Biochemist: This site mixes charged side chains with small greasy patches, spread over helices and strands. How does a binder satisfy both kinds of chemistry at once?

The target is a 3-hydroxyacyl-CoA dehydrogenase NAD-binding domain-containing protein from Hyphomicrobiales, possibly just one domain of it: MFKTIGIIGAGQMGCGIAQVSASAGYKVHIYDLTQDRIERGLATINGNLARHVTSGKMTDEERSSTLSLISGSADINDLASSDLVIEAATEDESVKRKIYATVCPVLKPEAIIAT

The starting binder is a nanobody: QVQLQESGGGLVQPGGSLRLSCSASGSTFGINLMGWYRQALGKQRELVANIFTSGIANYIDSVKGRFTISRDNAKNMVYLQMNSLKPEDTAVYFCNAFYMPRRPSDPGADYWGQGTQVTVSS

Structural biologist: Every structure and outcome here is computed, not measured. Numbering runs sequentially along each chain, with no antibody scheme. Initially, the binder's CDR2 loop lies on the target helix spanning Glu39 to Asn46, while CDR3 reaches another helix and the strands. I compare each candidate with the working design, the best so far.

Biochemist: Summarise what Asn58 to Thr with Phe98 to Val does to binding.

Structural biologist: Predicted binding is about unaltered, so we keep the starting design. Position 58 in CDR2 only grazes the target either way. In CDR3, Val98 gives up phenylalanine's packing on target Leu67 and Ser68. Gains elsewhere, including a salt bridge from framework Arg45 to target Asp60, may compensate.

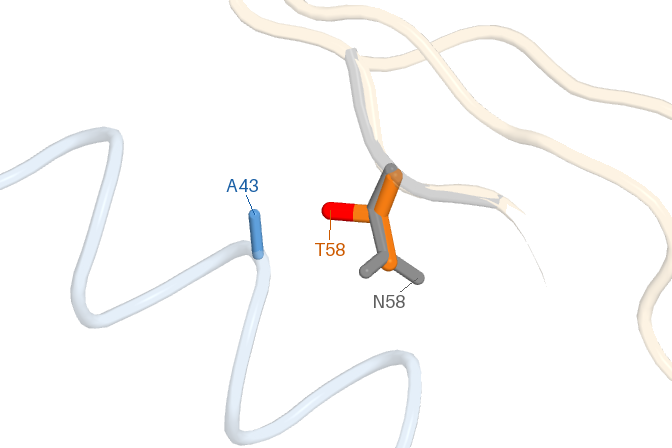
Asn58 to Thr near target Ala43, with the old binder laid onto the new pose; close-ups show old side chains gray, new ones orange and target residues blue. Throughout, dashed lines are the polar contacts of just the one model drawn; the discussion ignores those that don't recur across predictions.

Biochemist: Does Phe98 to Pro reduce binding?

Structural biologist: Yes, sharply, in the prediction. No reliable pose emerges. Proline removes the ring that covers target Leu67 and also constrains the backbone, which may distort the base of CDR3.

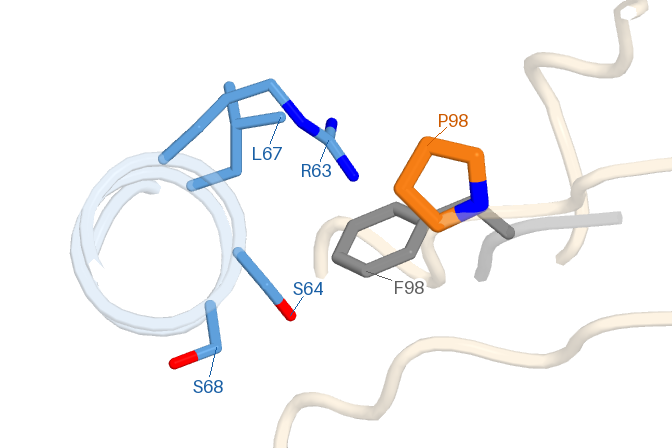
Phe98 to Pro, with target Arg63, Ser64, Leu67 and Ser68.

Biochemist: Is Arg102 to His worth synthesizing for tighter binding?

Structural biologist: No, it is predicted to bind worse. Both side chains merely brush the target around Ser71 and Gly72, so local contacts don't explain it. Binder Asp110 does end up near target Asp60, a possible repulsion.

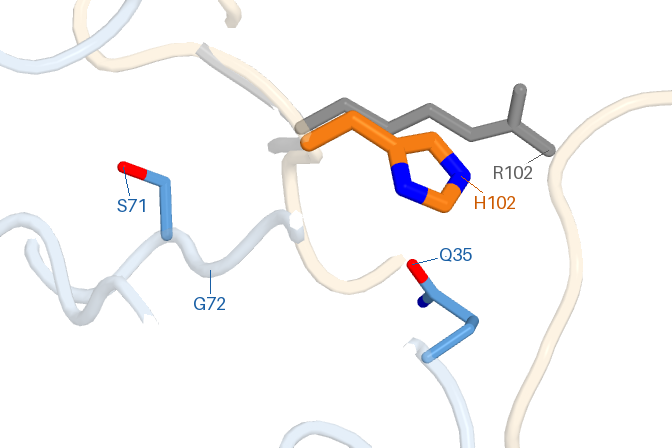
Arg102 to His, with target Gln35, Ser71 and Gly72.

Biochemist: Before I order Phe52 to His with Ile56 to Tyr, do they hurt?

Structural biologist: Yes, modelled binding suffers. In CDR2, Phe52 rests on target Glu39, Leu42, Ala43 and Asn46, whereas histidine keeps only Ala43. Tyr56 loses isoleucine's hold on target Arg40 and Ala43, and binder Ser54 stops hydrogen bonding to target Glu39. Either change could be responsible.

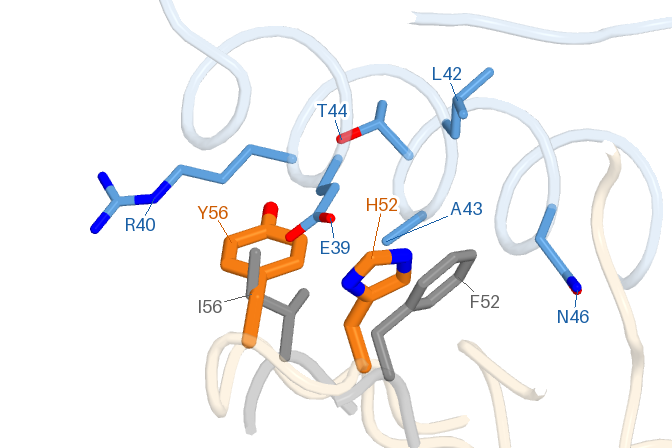
Phe52 to His and Ile56 to Tyr, with target Glu39, Arg40, Leu42, Ala43 and Asn46.

Biochemist: Briefly, how does Pro101 to Leu with Pro104 to Phe affect binding?

Structural biologist: It badly erodes predicted binding, leaving no trustworthy pose. Pro101 normally nestles against target Ser68, Ile70 and Ser71, while Pro104 sits on target His29 and hydrogen bonds through its backbone to Lys27. Bulkier, more flexible replacements may upset the shape of CDR3.

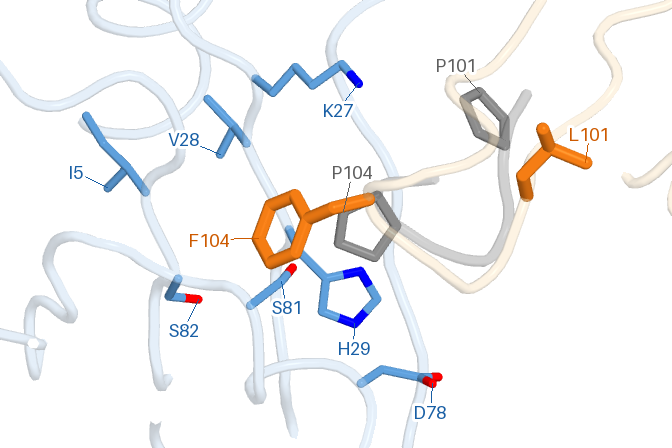
Pro101 to Leu and Pro104 to Phe, with target residues including Lys27, His29 and Asp78.

Biochemist: Is Phe52 to Tyr likely to hurt the interaction?

Structural biologist: Yes, the prediction is weaker. Tyrosine retains target Glu39 and Leu42 but loses Ala43 and Asn46. The added hydroxyl apparently keeps the ring from seating as well on the helix.

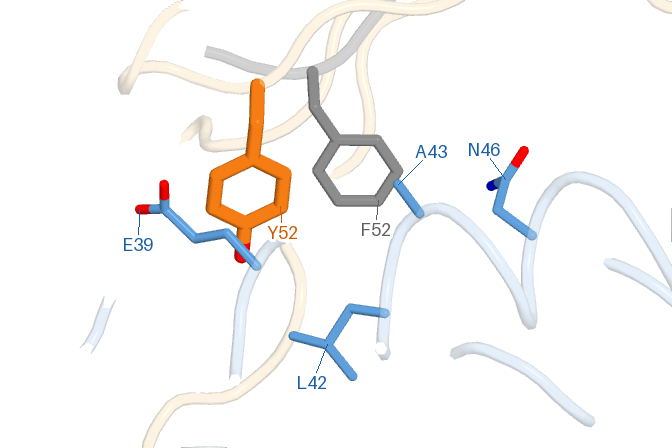
Phe52 to Tyr, with target Glu39, Leu42, Ala43 and Asn46.

Biochemist: What is the consequence of Asp110 to Glu?

Structural biologist: Enhanced predicted binding, and this becomes the working design. The CDR3 aspartate hydrogen bonds to target Ser64. Glutamate keeps that bond and, being one carbon longer, also forms a salt bridge with target Arg63. That probably outweighs two backbone hydrogen bonds lost elsewhere.

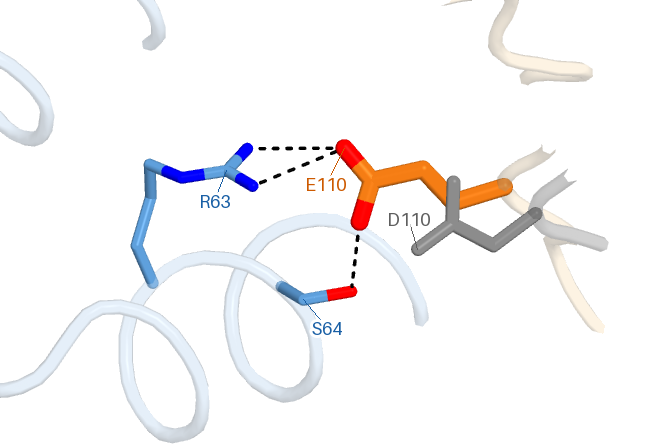
Asp110 to Glu, with target Arg63 and Ser64.

Biochemist: Does Met100 to Asp reduce binding?

Structural biologist: Yes, predicted binding falls steeply, with no dependable pose. This CDR3 methionine lies against target Leu42. A carboxylate there would probably shed water without finding a charged partner.

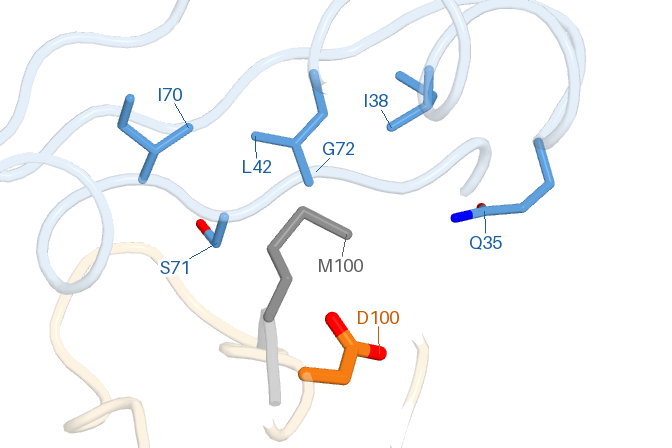
Met100 to Asp laid onto the earlier pose, with target residues including Ile38, Leu42 and Ile70.

Biochemist: Is Ser54 to Tyr with Glu110 to Asp worth making?

Structural biologist: No, the pair is expected to bind worse. Tyr54 trades serine's hydrogen bond to target Glu39 for packing on Asp36 and Glu39. Asp110 loses the bridge to target Arg63 and hardly reaches Ser64. That reversal could suffice, so tyrosine's own effect is unclear.

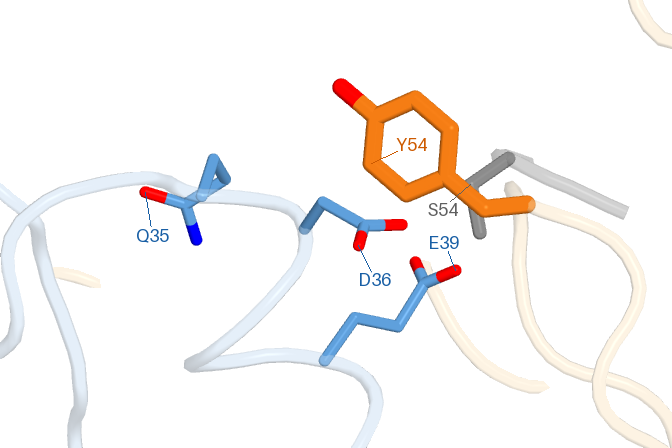
Ser54 to Tyr, with target Gln35, Asp36 and Glu39.

Biochemist: Before Tyr99 to Arg with Pro107 to Asp goes on the order sheet, does it hurt?

Structural biologist: No, it is predicted to help, and both changes join the working design. Neither CDR3 position touches the target steadily, before or after. Binder Pro101 regains packing on target Ser68 and Ile70, and binder Arg103 on target Asp78, suggesting an indirect effect on the loop. I can't credit either change alone.

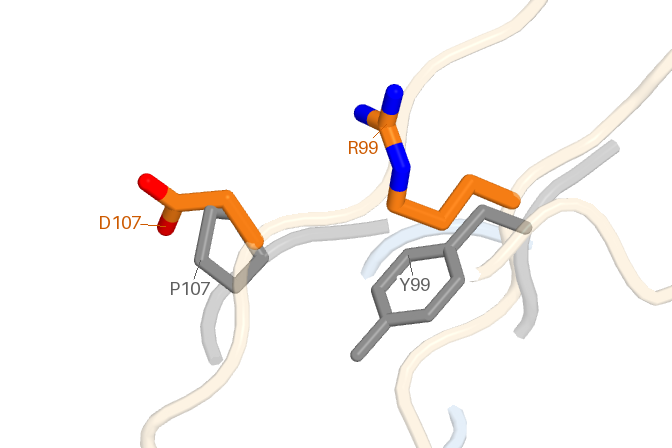
Tyr99 to Arg and Pro107 to Asp, with no target residue close enough to draw.

Biochemist: How does Phe98 to Ser with Pro101 to Gly change binding?

Structural biologist: It greatly weakens modelled binding. Ser98 leaves target Leu67 and Ser68, and Gly101 abandons proline's packing on target Ser68, Ile70 and Ser71. New hydrogen bonds elsewhere apparently cannot replace both patches.

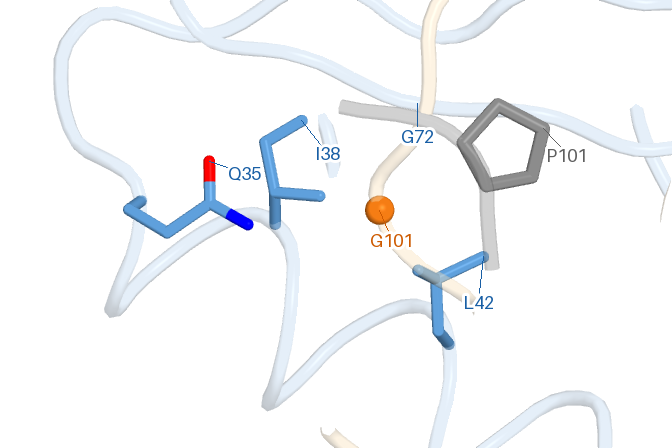
Pro101 to Gly, with the old binder laid onto the new pose, near target Gln35, Ile38, Leu42 and Gly72.

Biochemist: Is Phe98 to Glu likely to hurt?

Structural biologist: Yes, predicted binding drops. Glutamate gains a hydrogen bond to target Asn46 and a salt bridge to Arg63. But it stops covering target Leu67 and Ser68, and framework Tyr37 loses its bond to that arginine. The new polar contacts seem a poor trade.

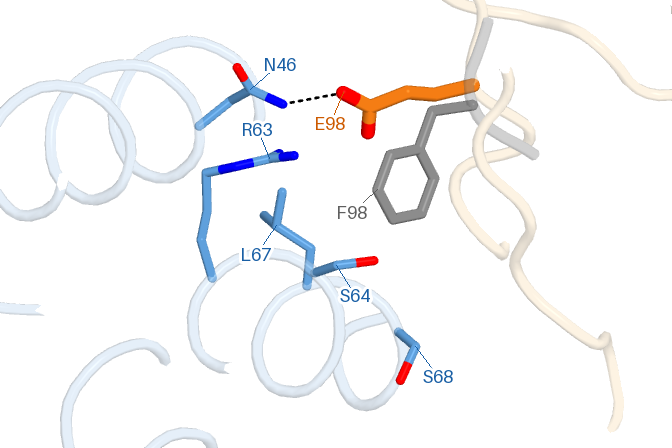
Phe98 to Glu, with target Asn46, Arg63, Ser64, Leu67 and Ser68.

Biochemist: Summarise the effect of Phe52 to His alone.

Structural biologist: Greatly reduced binding, as computed. Histidine hydrogen bonds to target Glu39 but gives up Leu42 and Ala43, and binder Ser54 loses its own bond to that glutamate. As with tyrosine, a more polar ring seems ill suited here.

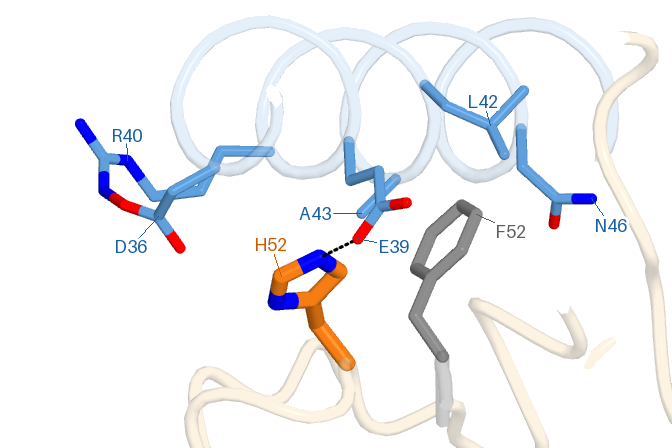
Phe52 to His, with target residues including Glu39, Leu42 and Ala43.

Biochemist: Does Pro101 to Ile with Pro104 to Ile reduce binding?

Structural biologist: Yes, according to the prediction. Ile101 moves from target Ser68, Ile70 and Ser71 to Ile38. Ile104 touches more of the target, including Thr4 and Val28, but loses the backbone bond to Lys27. The loop may simply sit less well.

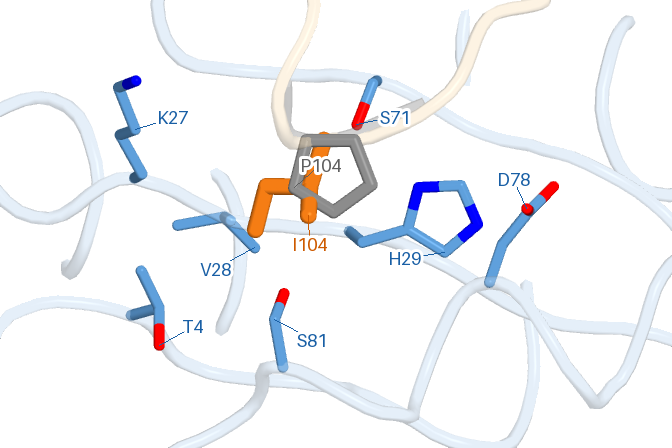
Pro104 to Ile, with target residues including Thr4, Lys27, Val28 and His29.

Biochemist: Is Met100 to Phe with Arg102 to Ser worth synthesizing?

Structural biologist: Probably not; predicted binding looks unchanged, so the working design stands. Phenylalanine covers target Leu42 and Leu67 as methionine does, consistent with a hydrophobic requirement. Ser102, like arginine, only skims the surface.

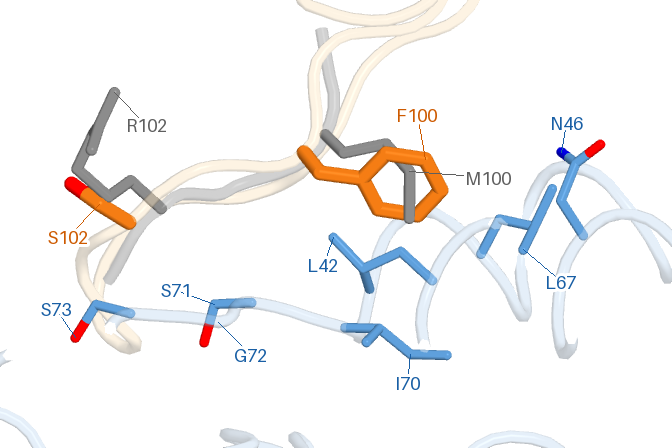
Met100 to Phe and Arg102 to Ser, with target residues including Leu42, Leu67 and Gly72.

Biochemist: If I order Asn50 to Gly with Pro101 to Ser, does binding suffer?

Structural biologist: No, it is predicted to improve, and both changes enter the working design. Asn50 in CDR2 by now only grazes target Asn46, and glycine makes no steady contact. Ser101 exchanges proline's packing for a backbone hydrogen bond with target Gly72, though some proline-bearing candidates make that too. Framework Gln44 gains bonds to the backbone of target Val53 and Met58. The binder may settle differently, but neither change is isolated.

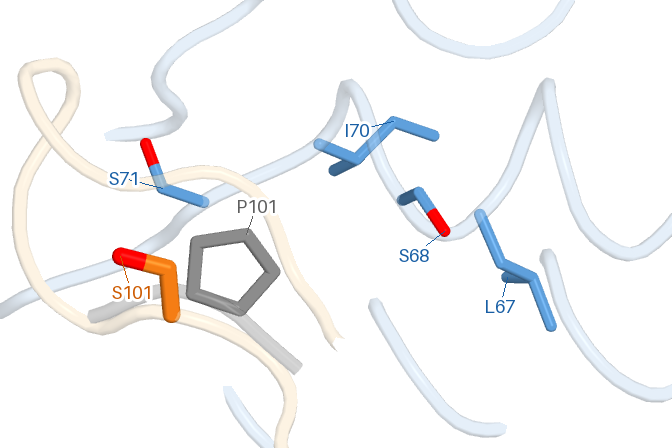
Pro101 to Ser, with target Leu67, Ser68, Ile70 and Ser71.

Biochemist: What does Arg102 to Glu with Asp107 to Val do?

Structural biologist: It leaves predicted binding about as is, and we keep neither. In the working design, Arg102 now hydrogen bonds to target Gln35 and Asp107 forms a salt bridge with target Lys27. Both links go, though valine's packing on target Lys27 and Ser68 may compensate.

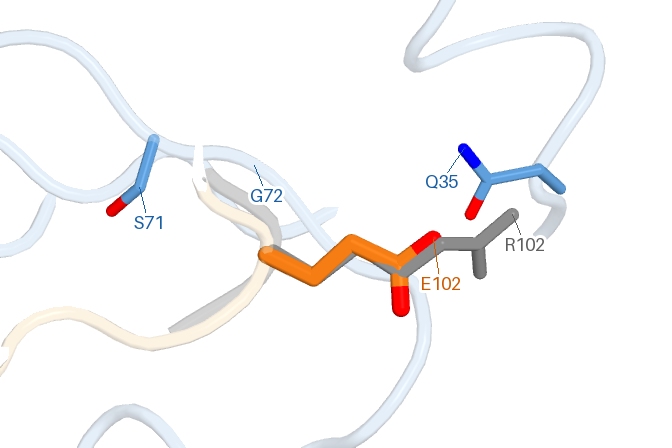
Arg102 to Glu, with target Gln35, Ser71 and Gly72.

Biochemist: Is Phe98 to Glu with Ser105 to Glu likely to hurt?

Structural biologist: Yes, severely in the prediction, with no credible pose. The ring on target Leu67 is removed again, while Ser105 in CDR3 had only a glancing contact with target Lys27. Glu98 is already unfavorable alone, but I can't apportion this larger drop.

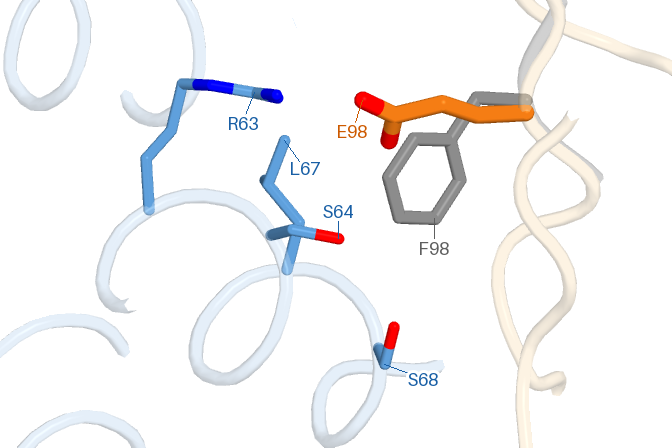
Phe98 to Glu laid onto the earlier pose, with target Arg63, Ser64, Leu67 and Ser68.

Biochemist: What is the consequence of Arg102 to Asn?

Structural biologist: Essentially unaltered predicted binding, so arginine stays. Asparagine loses the hydrogen bond and packing with target Gln35, which suggests that contact contributes little.

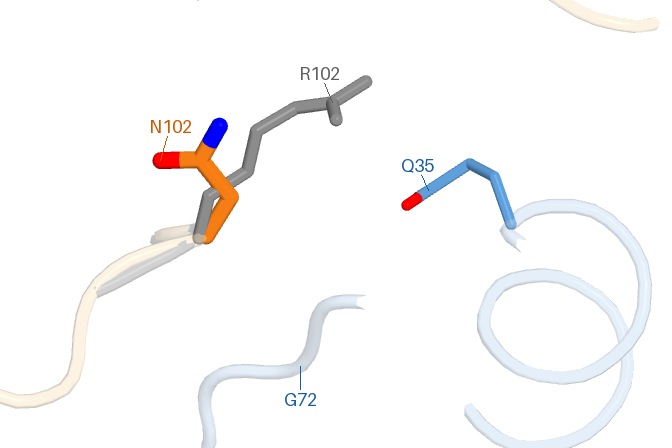
Arg102 to Asn, with target Gln35 and Gly72.

Biochemist: Which design comes out best overall?

Structural biologist: The one carrying Asn50 to Gly, Tyr99 to Arg, Pro101 to Ser, Pro107 to Asp and Asp110 to Glu. It is predicted to bind far better than the start, with a confidently modelled interface.

Its sequence is: QVQLQESGGGLVQPGGSLRLSCSASGSTFGINLMGWYRQALGKQRELVAGIFTSGIANYIDSVKGRFTISRDNAKNMVYLQMNSLKPEDTAVYFCNAFRMSRRPSDDGAEYWGQGTQVTVSS

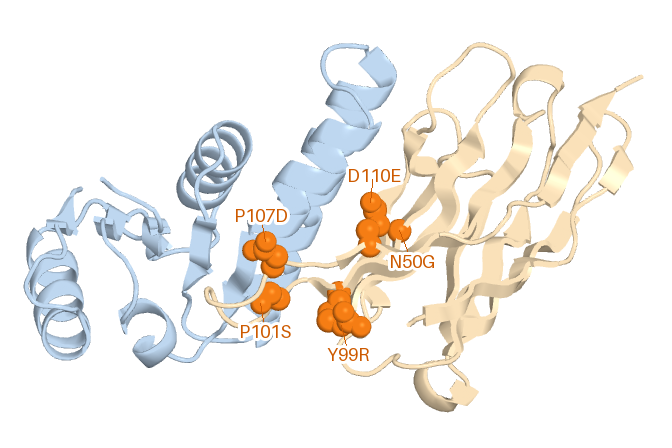
The final complex, with the target pale blue, the binder pale orange and side chains that differ from the start as orange spheres.

Biochemist: So what does this target want from a binder?

Structural biologist: The predictions favor hydrophobic packing flanked by well-placed polar groups. Binder position 52 prefers phenylalanine against target Leu42 and Ala43. Position 98 suits phenylalanine on target Leu67, although valine is tolerated in one pair. Position 100 takes methionine, or apparently phenylalanine, over target Leu42.

Around these, they favor Glu110, long enough to reach target Arg63, and retain Ser54 and Ile56 beside target Glu39 and Pro104 on target His29. Framework Tyr37, Gln44 and Arg45 add polar contacts around target Asp60 and Arg63. Gly50 with Ser101, and Arg99 with Asp107, are supported only as pairs. Position 102 is fairly permissive, histidine excepted.

They argue against polar rings at 52, acids at 98 or 100, proline at 98, and bulky replacements at 101 and 104 together. Above all, they disfavor giving up the packing at 52 or 98 for an extra hydrogen bond or salt bridge.